A helical minibinder against an ArnR1-like winged helix domain

The starting design was a 74-residue minibinder that laid two helices against the ArnR1-like winged helix-turn-helix domain-containing protein of Methanomethylophilus alvi.

The target sequence was: MSEGKIATILAFAKKNSFVKTSSFNTHLKELGVSGKDCRGILDALADCGYLERTKTDGVVYLWRITPSGEDFLRRAGVSK

The binder began as: PSEEEKKAIKEPIEAIRRILMRIYDALLDLQRAVRKSGKISKKGKKAALSLISFLLVAVADVNESLNKIRDSLN

All structures and all shifts in binding described here were computed, and none was checked by experiment.

On the binder's first helix, M21 and Y24 rested against target F18, an aromatic loop residue. Y24 also met target L62 and R64, and binder D25 formed a salt bridge with that arginine. Along the second helix, S50, S53, V57 and A60 faced the target's strands around T56, D57, V60 and L62, while binder V59 and N63 leaned on F18. Binder D61 paired with target K20, and binder E64 hydrogen-bonded to target S23. Farther along, N63, N67 and R70 made hydrogen bonds to the target stretch from K15 to F18.

Each variant was made from the current lead, meaning the best design up to that point, and compared with it. Mutations always refer to the binder.

The first variant was R17K, on the first helix, where the arginine only grazed target N16 and S17. It scored above the starting design and became the current lead. The lysine hydrogen-bonded to target S17 and the backbone of K15, and binder M21 gained contact with target S17 and R64. Since the charge was unchanged, the benefit probably came from how the compact amino group fitted among these partners.

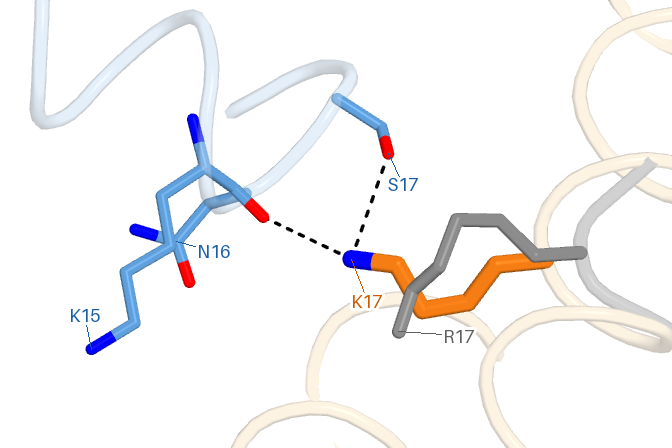
R17K is shown with the old side chain in gray, the new one in orange, and target K15, N16 and S17 in blue. The close-ups each come from a single predicted structure, whose polar contacts are dashed; the discussion ignores those that don't recur across predictions.

Farther along that helix, Q31R replaced a glutamine that lightly brushed target K55, on a strand. The calculation favored it, and it joined R17K in the current lead. The arginine made a hydrogen bond to the backbone of K55. Its length plausibly let it reach the main chain, where a carbonyl can accept a bond even from a residue of like charge.

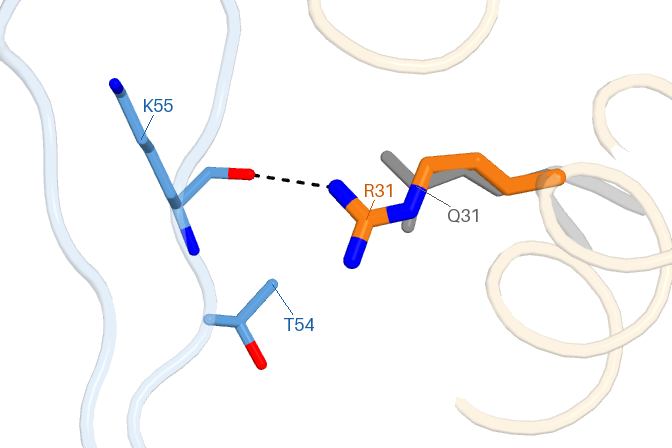
Q31R is shown beside target T54 and K55.

L20F put an aromatic ring on the first helix, where leucine had made only glancing contact with target F18. The variant ranked about level with the current lead and was not kept. Phenylalanine remained just as marginal to F18, so the larger side chain apparently found no additional surface to cover.

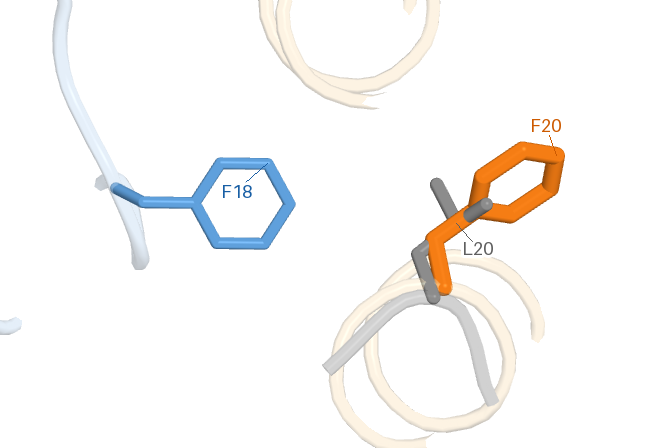
L20F is shown with target F18.

A60K changed an alanine in the middle of the second helix that sat against target F18 and L62. It scored far below the current lead. The binder could not be placed on the target with confidence, so there were no new contacts to interpret. Most likely a long, charged side chain could not be accommodated where a methyl group had met two hydrophobic residues.

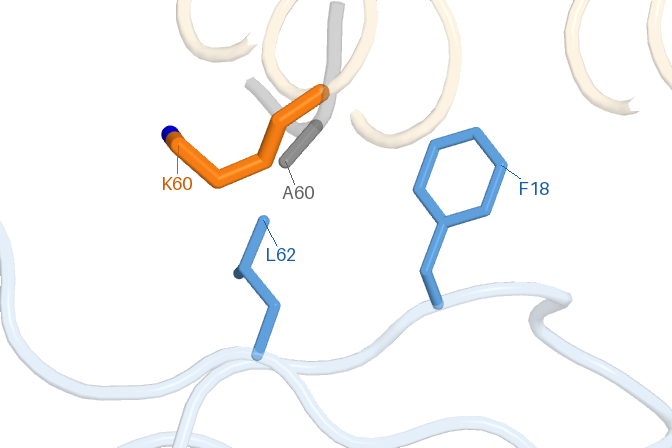
A60K is shown with target F18 and L62.

M21L exchanged one hydrophobic residue for another, at a first-helix position touching target S17, F18 and R64. Predicted binding was essentially unchanged, and methionine stayed. Leucine kept only F18, and binder Y24 lost its contact with R64, while binder E64 gained a salt bridge to target K20. These shifts may have offset one another, or covering F18 may have been the main job of this position.

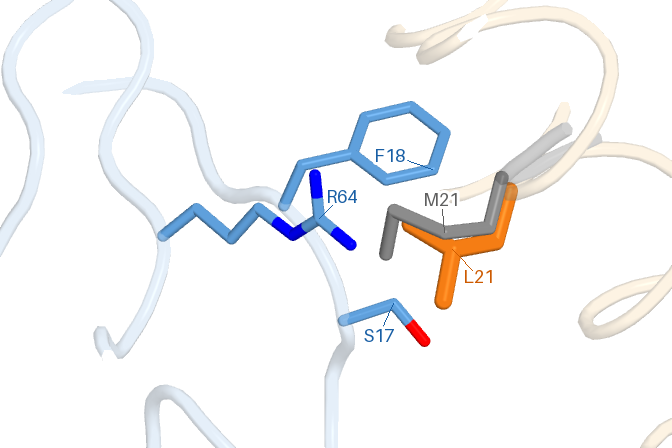
M21L is shown among target S17, F18 and R64.

S53R altered a second-helix serine that lay against target T56 and D57 and hydrogen-bonded to the D57 backbone. The calculation strongly disfavored it. Arginine still touched both residues but lacked the backbone bond. Binder V57 also lost target T56 and binder M21 lost target R64, although binder E64 gained the bridge to target K20. A positive charge near an aspartate can look attractive, but this spot seemed to need the close approach of a small side chain.

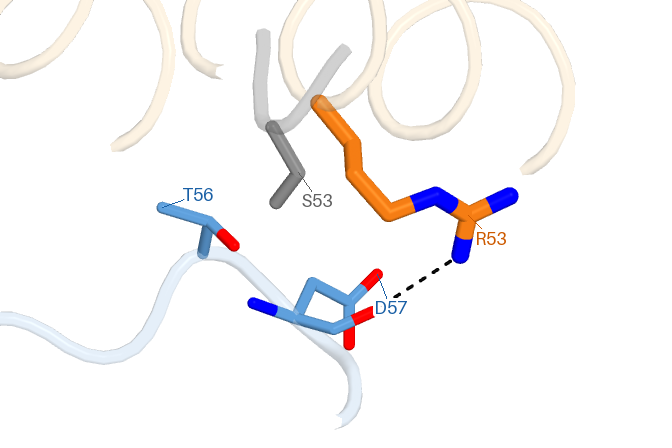
S53R is shown against target T56 and D57.

R70Q lay near the end of the second helix. The arginine there rested on target K15, despite their like charges, and hydrogen-bonded to its backbone and to target N16. This variant ranked lower. Glutamine made no lasting contact, and binder K17 and N63 lost their bonds to the backbones of target K15 and F18, respectively. The arginine may therefore have steadied its neighbors' interactions as well as making its own.

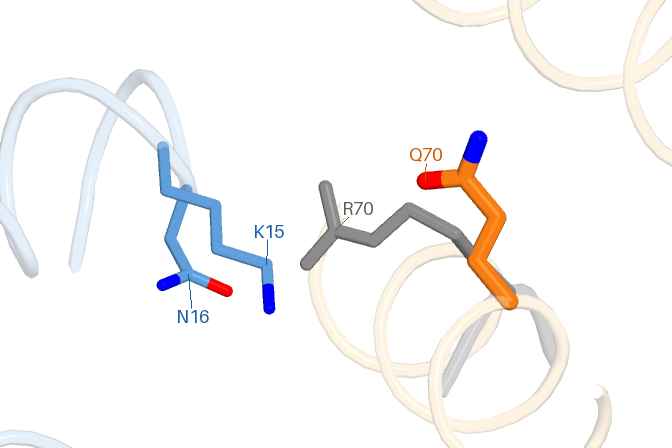
R70Q is shown with target K15 and N16.

R31D reversed the charge of the arginine that bonded to the backbone of target K55. By the model, this variant was less likely to bind. Aspartate held no stable contact with the target, even with a lysine nearby. It is short and cannot ordinarily donate a hydrogen bond, which supported the idea that position 31 needed a long donor.

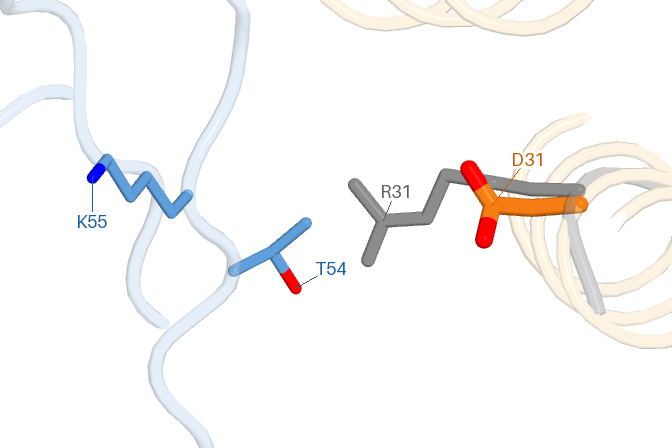
R31D is shown near target T54 and K55.

Next door, R32K changed an arginine that had no persistent contact with the target. The result was a near tie, and the mutation was not adopted. Lysine did not engage the target either, and swapping similar residues off the interface presumably left little to change.

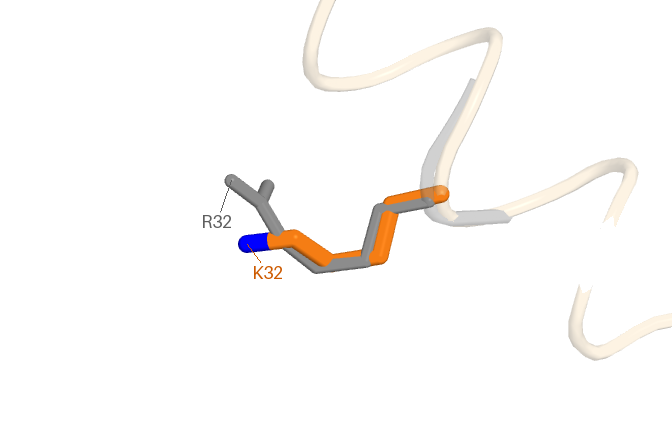
R32K is shown with no target residue close enough to draw.

R70N placed asparagine at the position where arginine engaged target K15 and N16. It scored below the current lead. The new side chain had no steady partner on the target, and binder M21 lost contact with target R64. Like glutamine, asparagine can form hydrogen bonds, but it probably lacked the reach to make them here.

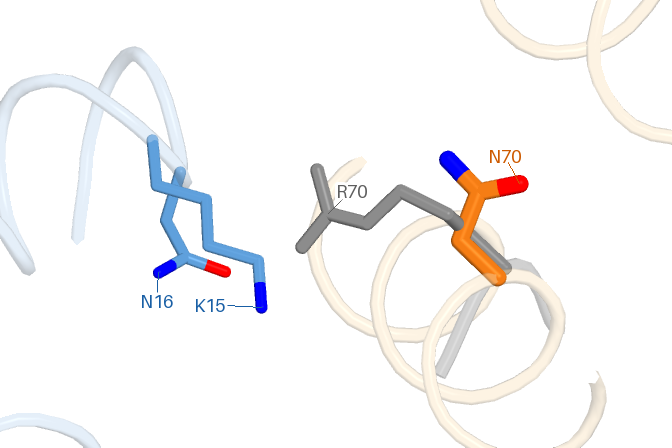
R70N is shown beside target K15 and N16.

One turn back along the helix, N67S shortened an asparagine that nestled against target N16 and hydrogen-bonded to both its side chain and its backbone. The mutation was expected to hurt binding. Serine kept the side-chain bond but gave up the rest, and binder K17 lost its bond to the target K15 backbone. An amide, with separate donor and acceptor atoms, seemed to match N16 more fully than a hydroxyl could.

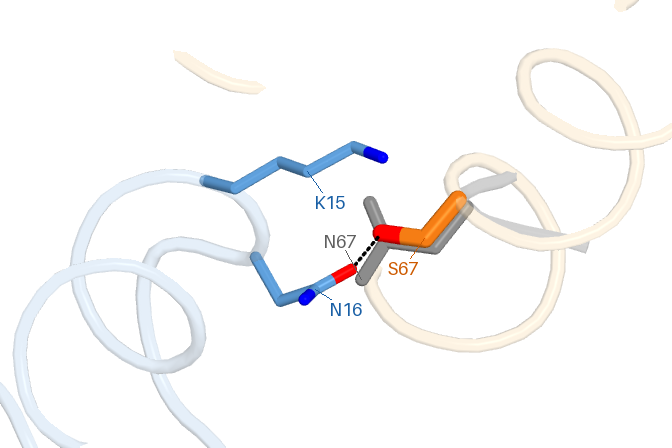
N67S is shown with target K15 and N16.

D71Y replaced an aspartate near the binder's C-terminus that only skimmed target K15. The variant ranked far lower. Tyrosine found no stable contact, and binder R70 lost its hydrogen bond to target N16. The acid may have eased the repulsion between binder R70 and target K15, though the contacts alone did not explain so large a drop.

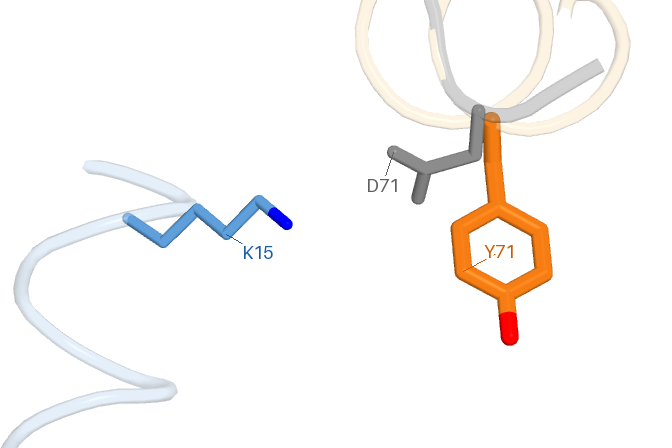
D71Y is shown next to target K15.

R70F substituted an aromatic ring for the arginine that lay along target K15 and bonded to N16. It was disfavored by the calculation. Phenylalanine did not settle on the target, binder K17 lost its bond to the K15 backbone, and binder M21 lost target R64. Taken with the two amides, this suggested that the position needed both length and hydrogen-bond donors, and that bulk was no substitute.

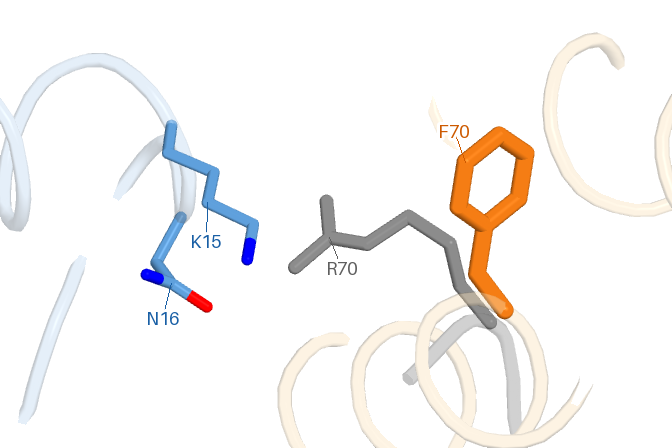
R70F is shown alongside target K15 and N16.

V57W enlarged a second-helix valine that sat on target T56 and V60. The model judged this variant less likely to bind. Tryptophan kept V60 and reached target K20 and L62, but left T56. Binder E64 gained the bridge to K20, while binder M21 lost target R64. The ring spread more widely, but perhaps at the cost of how the helix sat on the strands.

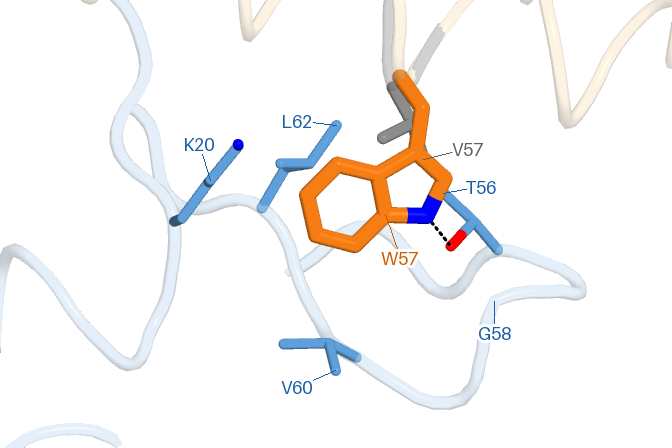
V57W is shown among target K20, T56, G58, V60 and L62.

L56Q introduced a polar side chain at the adjacent position, where leucine pressed against target T56. It scored far below the current lead. Glutamine merely grazed target L62. Binder E64 gained the bridge to target K20, but on the other helix Y24 lost target R64 and R31 lost its bond to the target K55 backbone. Those wider losses suggested that the hydrophobic leucine helped seat both helices.

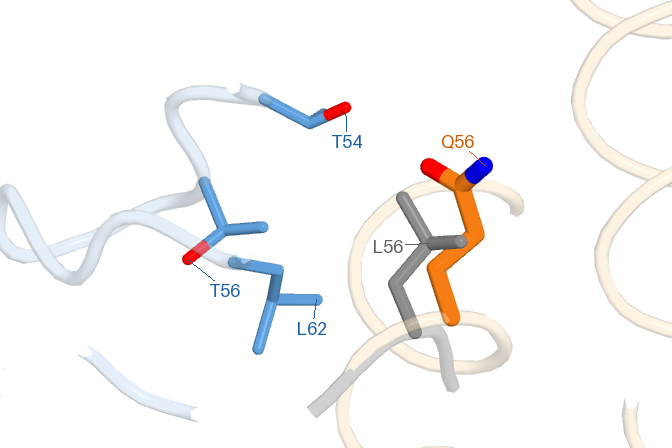
L56Q is shown with target T54, T56 and L62.

S65A removed the hydroxyl from a second-helix serine with no regular partner on the target. The calculation was indifferent, and serine was retained. Alanine likewise stayed out of the interface, and its general preference for helices brought no evident benefit.

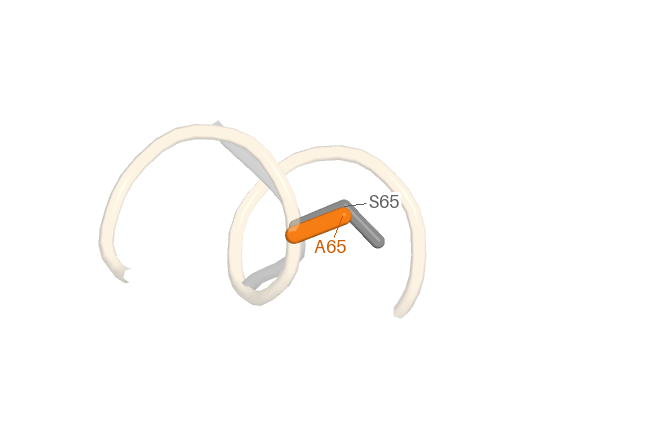
S65A is shown with no target residue near enough to include.

K17S shortened the lysine that hydrogen-bonded to target S17 and the backbone of K15. This variant ranked lower. The new serine still bonded to target S17 but no longer to K15, and binder R70 lost its side-chain contacts with target K15 and N16. Binder A60 and E64 both gained contact with target K20. Of the three residues tried here, lysine apparently had the best combination of reach and tip shape for the K15 backbone.

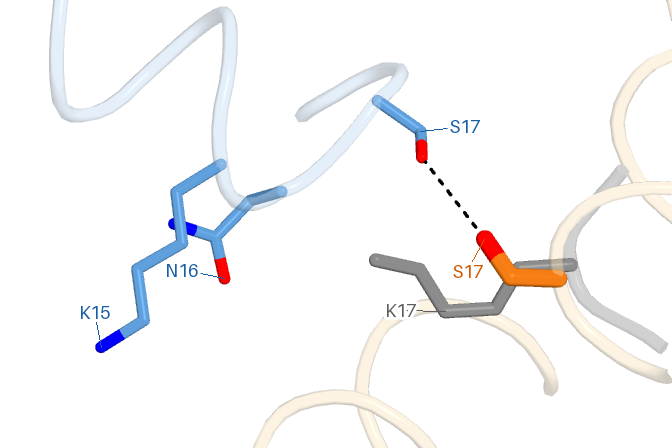
Binder mutation K17S is shown with target K15, N16 and S17.

I69R put a charge late in the second helix, in place of an isoleucine that had no sustained contact with the target. It was expected to help binding and was carried into the current lead. The arginine made no sustained contact either, so the contacts did not explain the gain. An indirect effect on the helix end bearing R70 and D71 was one possibility.

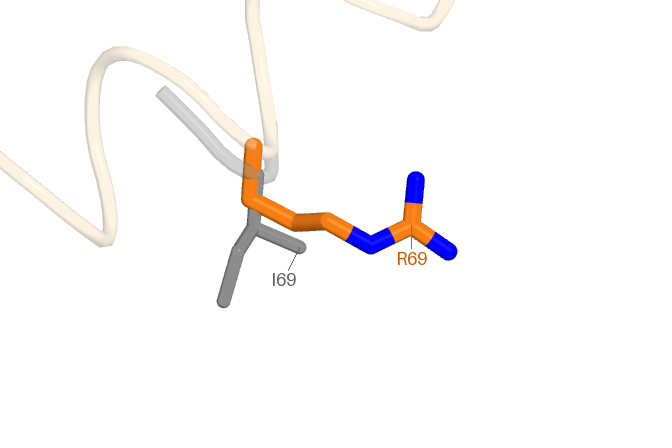
I69R is shown with no target residue within drawing range.

S53E changed the serine that lay against target T56 and D57 and, in this lead, hydrogen-bonded to both the backbone and side chain of D57. It scored below the current lead. Glutamate still touched both residues and kept the backbone bond, but it lost the side-chain bond and brought its negative charge close to D57. Binder L56 also lost contact with T56. Repulsion probably contributed, although the result with arginine suggested that size mattered too.

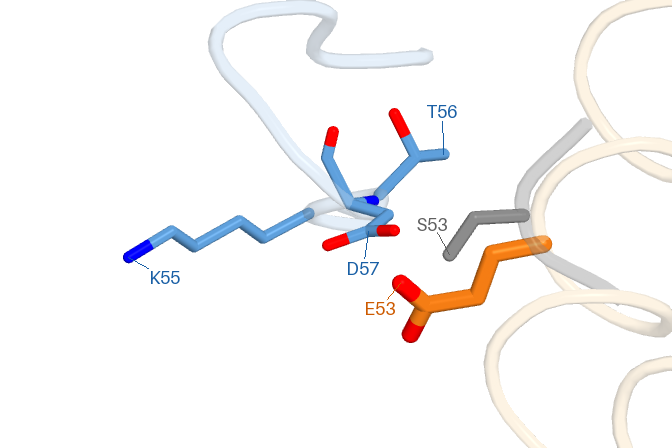
S53E is shown beside target K55, T56 and D57.

The best design overall was R17K/Q31R/I69R, which ranked far higher than the start and had a confidently predicted interface. In that model, binder D71 formed a salt bridge with target K15, and binder Y24 hydrogen-bonded to target T54.

Its sequence was: PSEEEKKAIKEPIEAIKRILMRIYDALLDLRRAVRKSGKISKKGKKAALSLISFLLVAVADVNESLNKRRDSLN

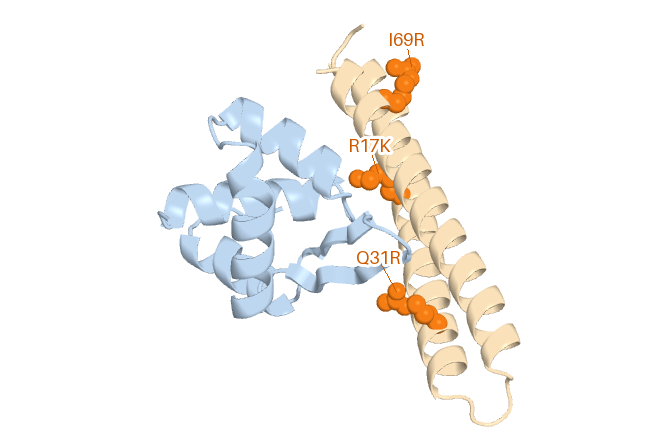
The final complex is shown with the target in pale blue, the binder in pale orange, and the side chains that differ from the start as orange spheres.

What the predictions favored against this target was a closely fitted hydrophobic center with hydrogen bonds at either end. Binder M21, Y24, V59 and A60 covered the patch around target F18 and L62, with leucine tolerated at 21, while binder L56 and V57 supplied moderately sized nonpolar side chains against the strands. Binder D25 and D61 paired with target R64 and K20, and binder N63 bonded to the loop backbone, although these positions, like 24 and 59, were never varied.

At one end, around target K15, N16 and S17, the calculation preferred a binder with lysine at 17, asparagine at 67, arginine at 70 and aspartate at 71. It also favored arginine at 69, for no clear structural reason. At the other end, it preferred a small serine at 53 against target D57 and an arginine at 31 that reached the target K55 backbone. Several of these side chains bonded to the target's main chain, so simply matching opposite charges was a poor guide.

The predictions argued against long, charged residues at binder positions 53 and 60, a polar one at 56, bulky rings at 57 and 71, and replacements that gave up the backbone hydrogen bonds made from 17, 31, 67 and 70.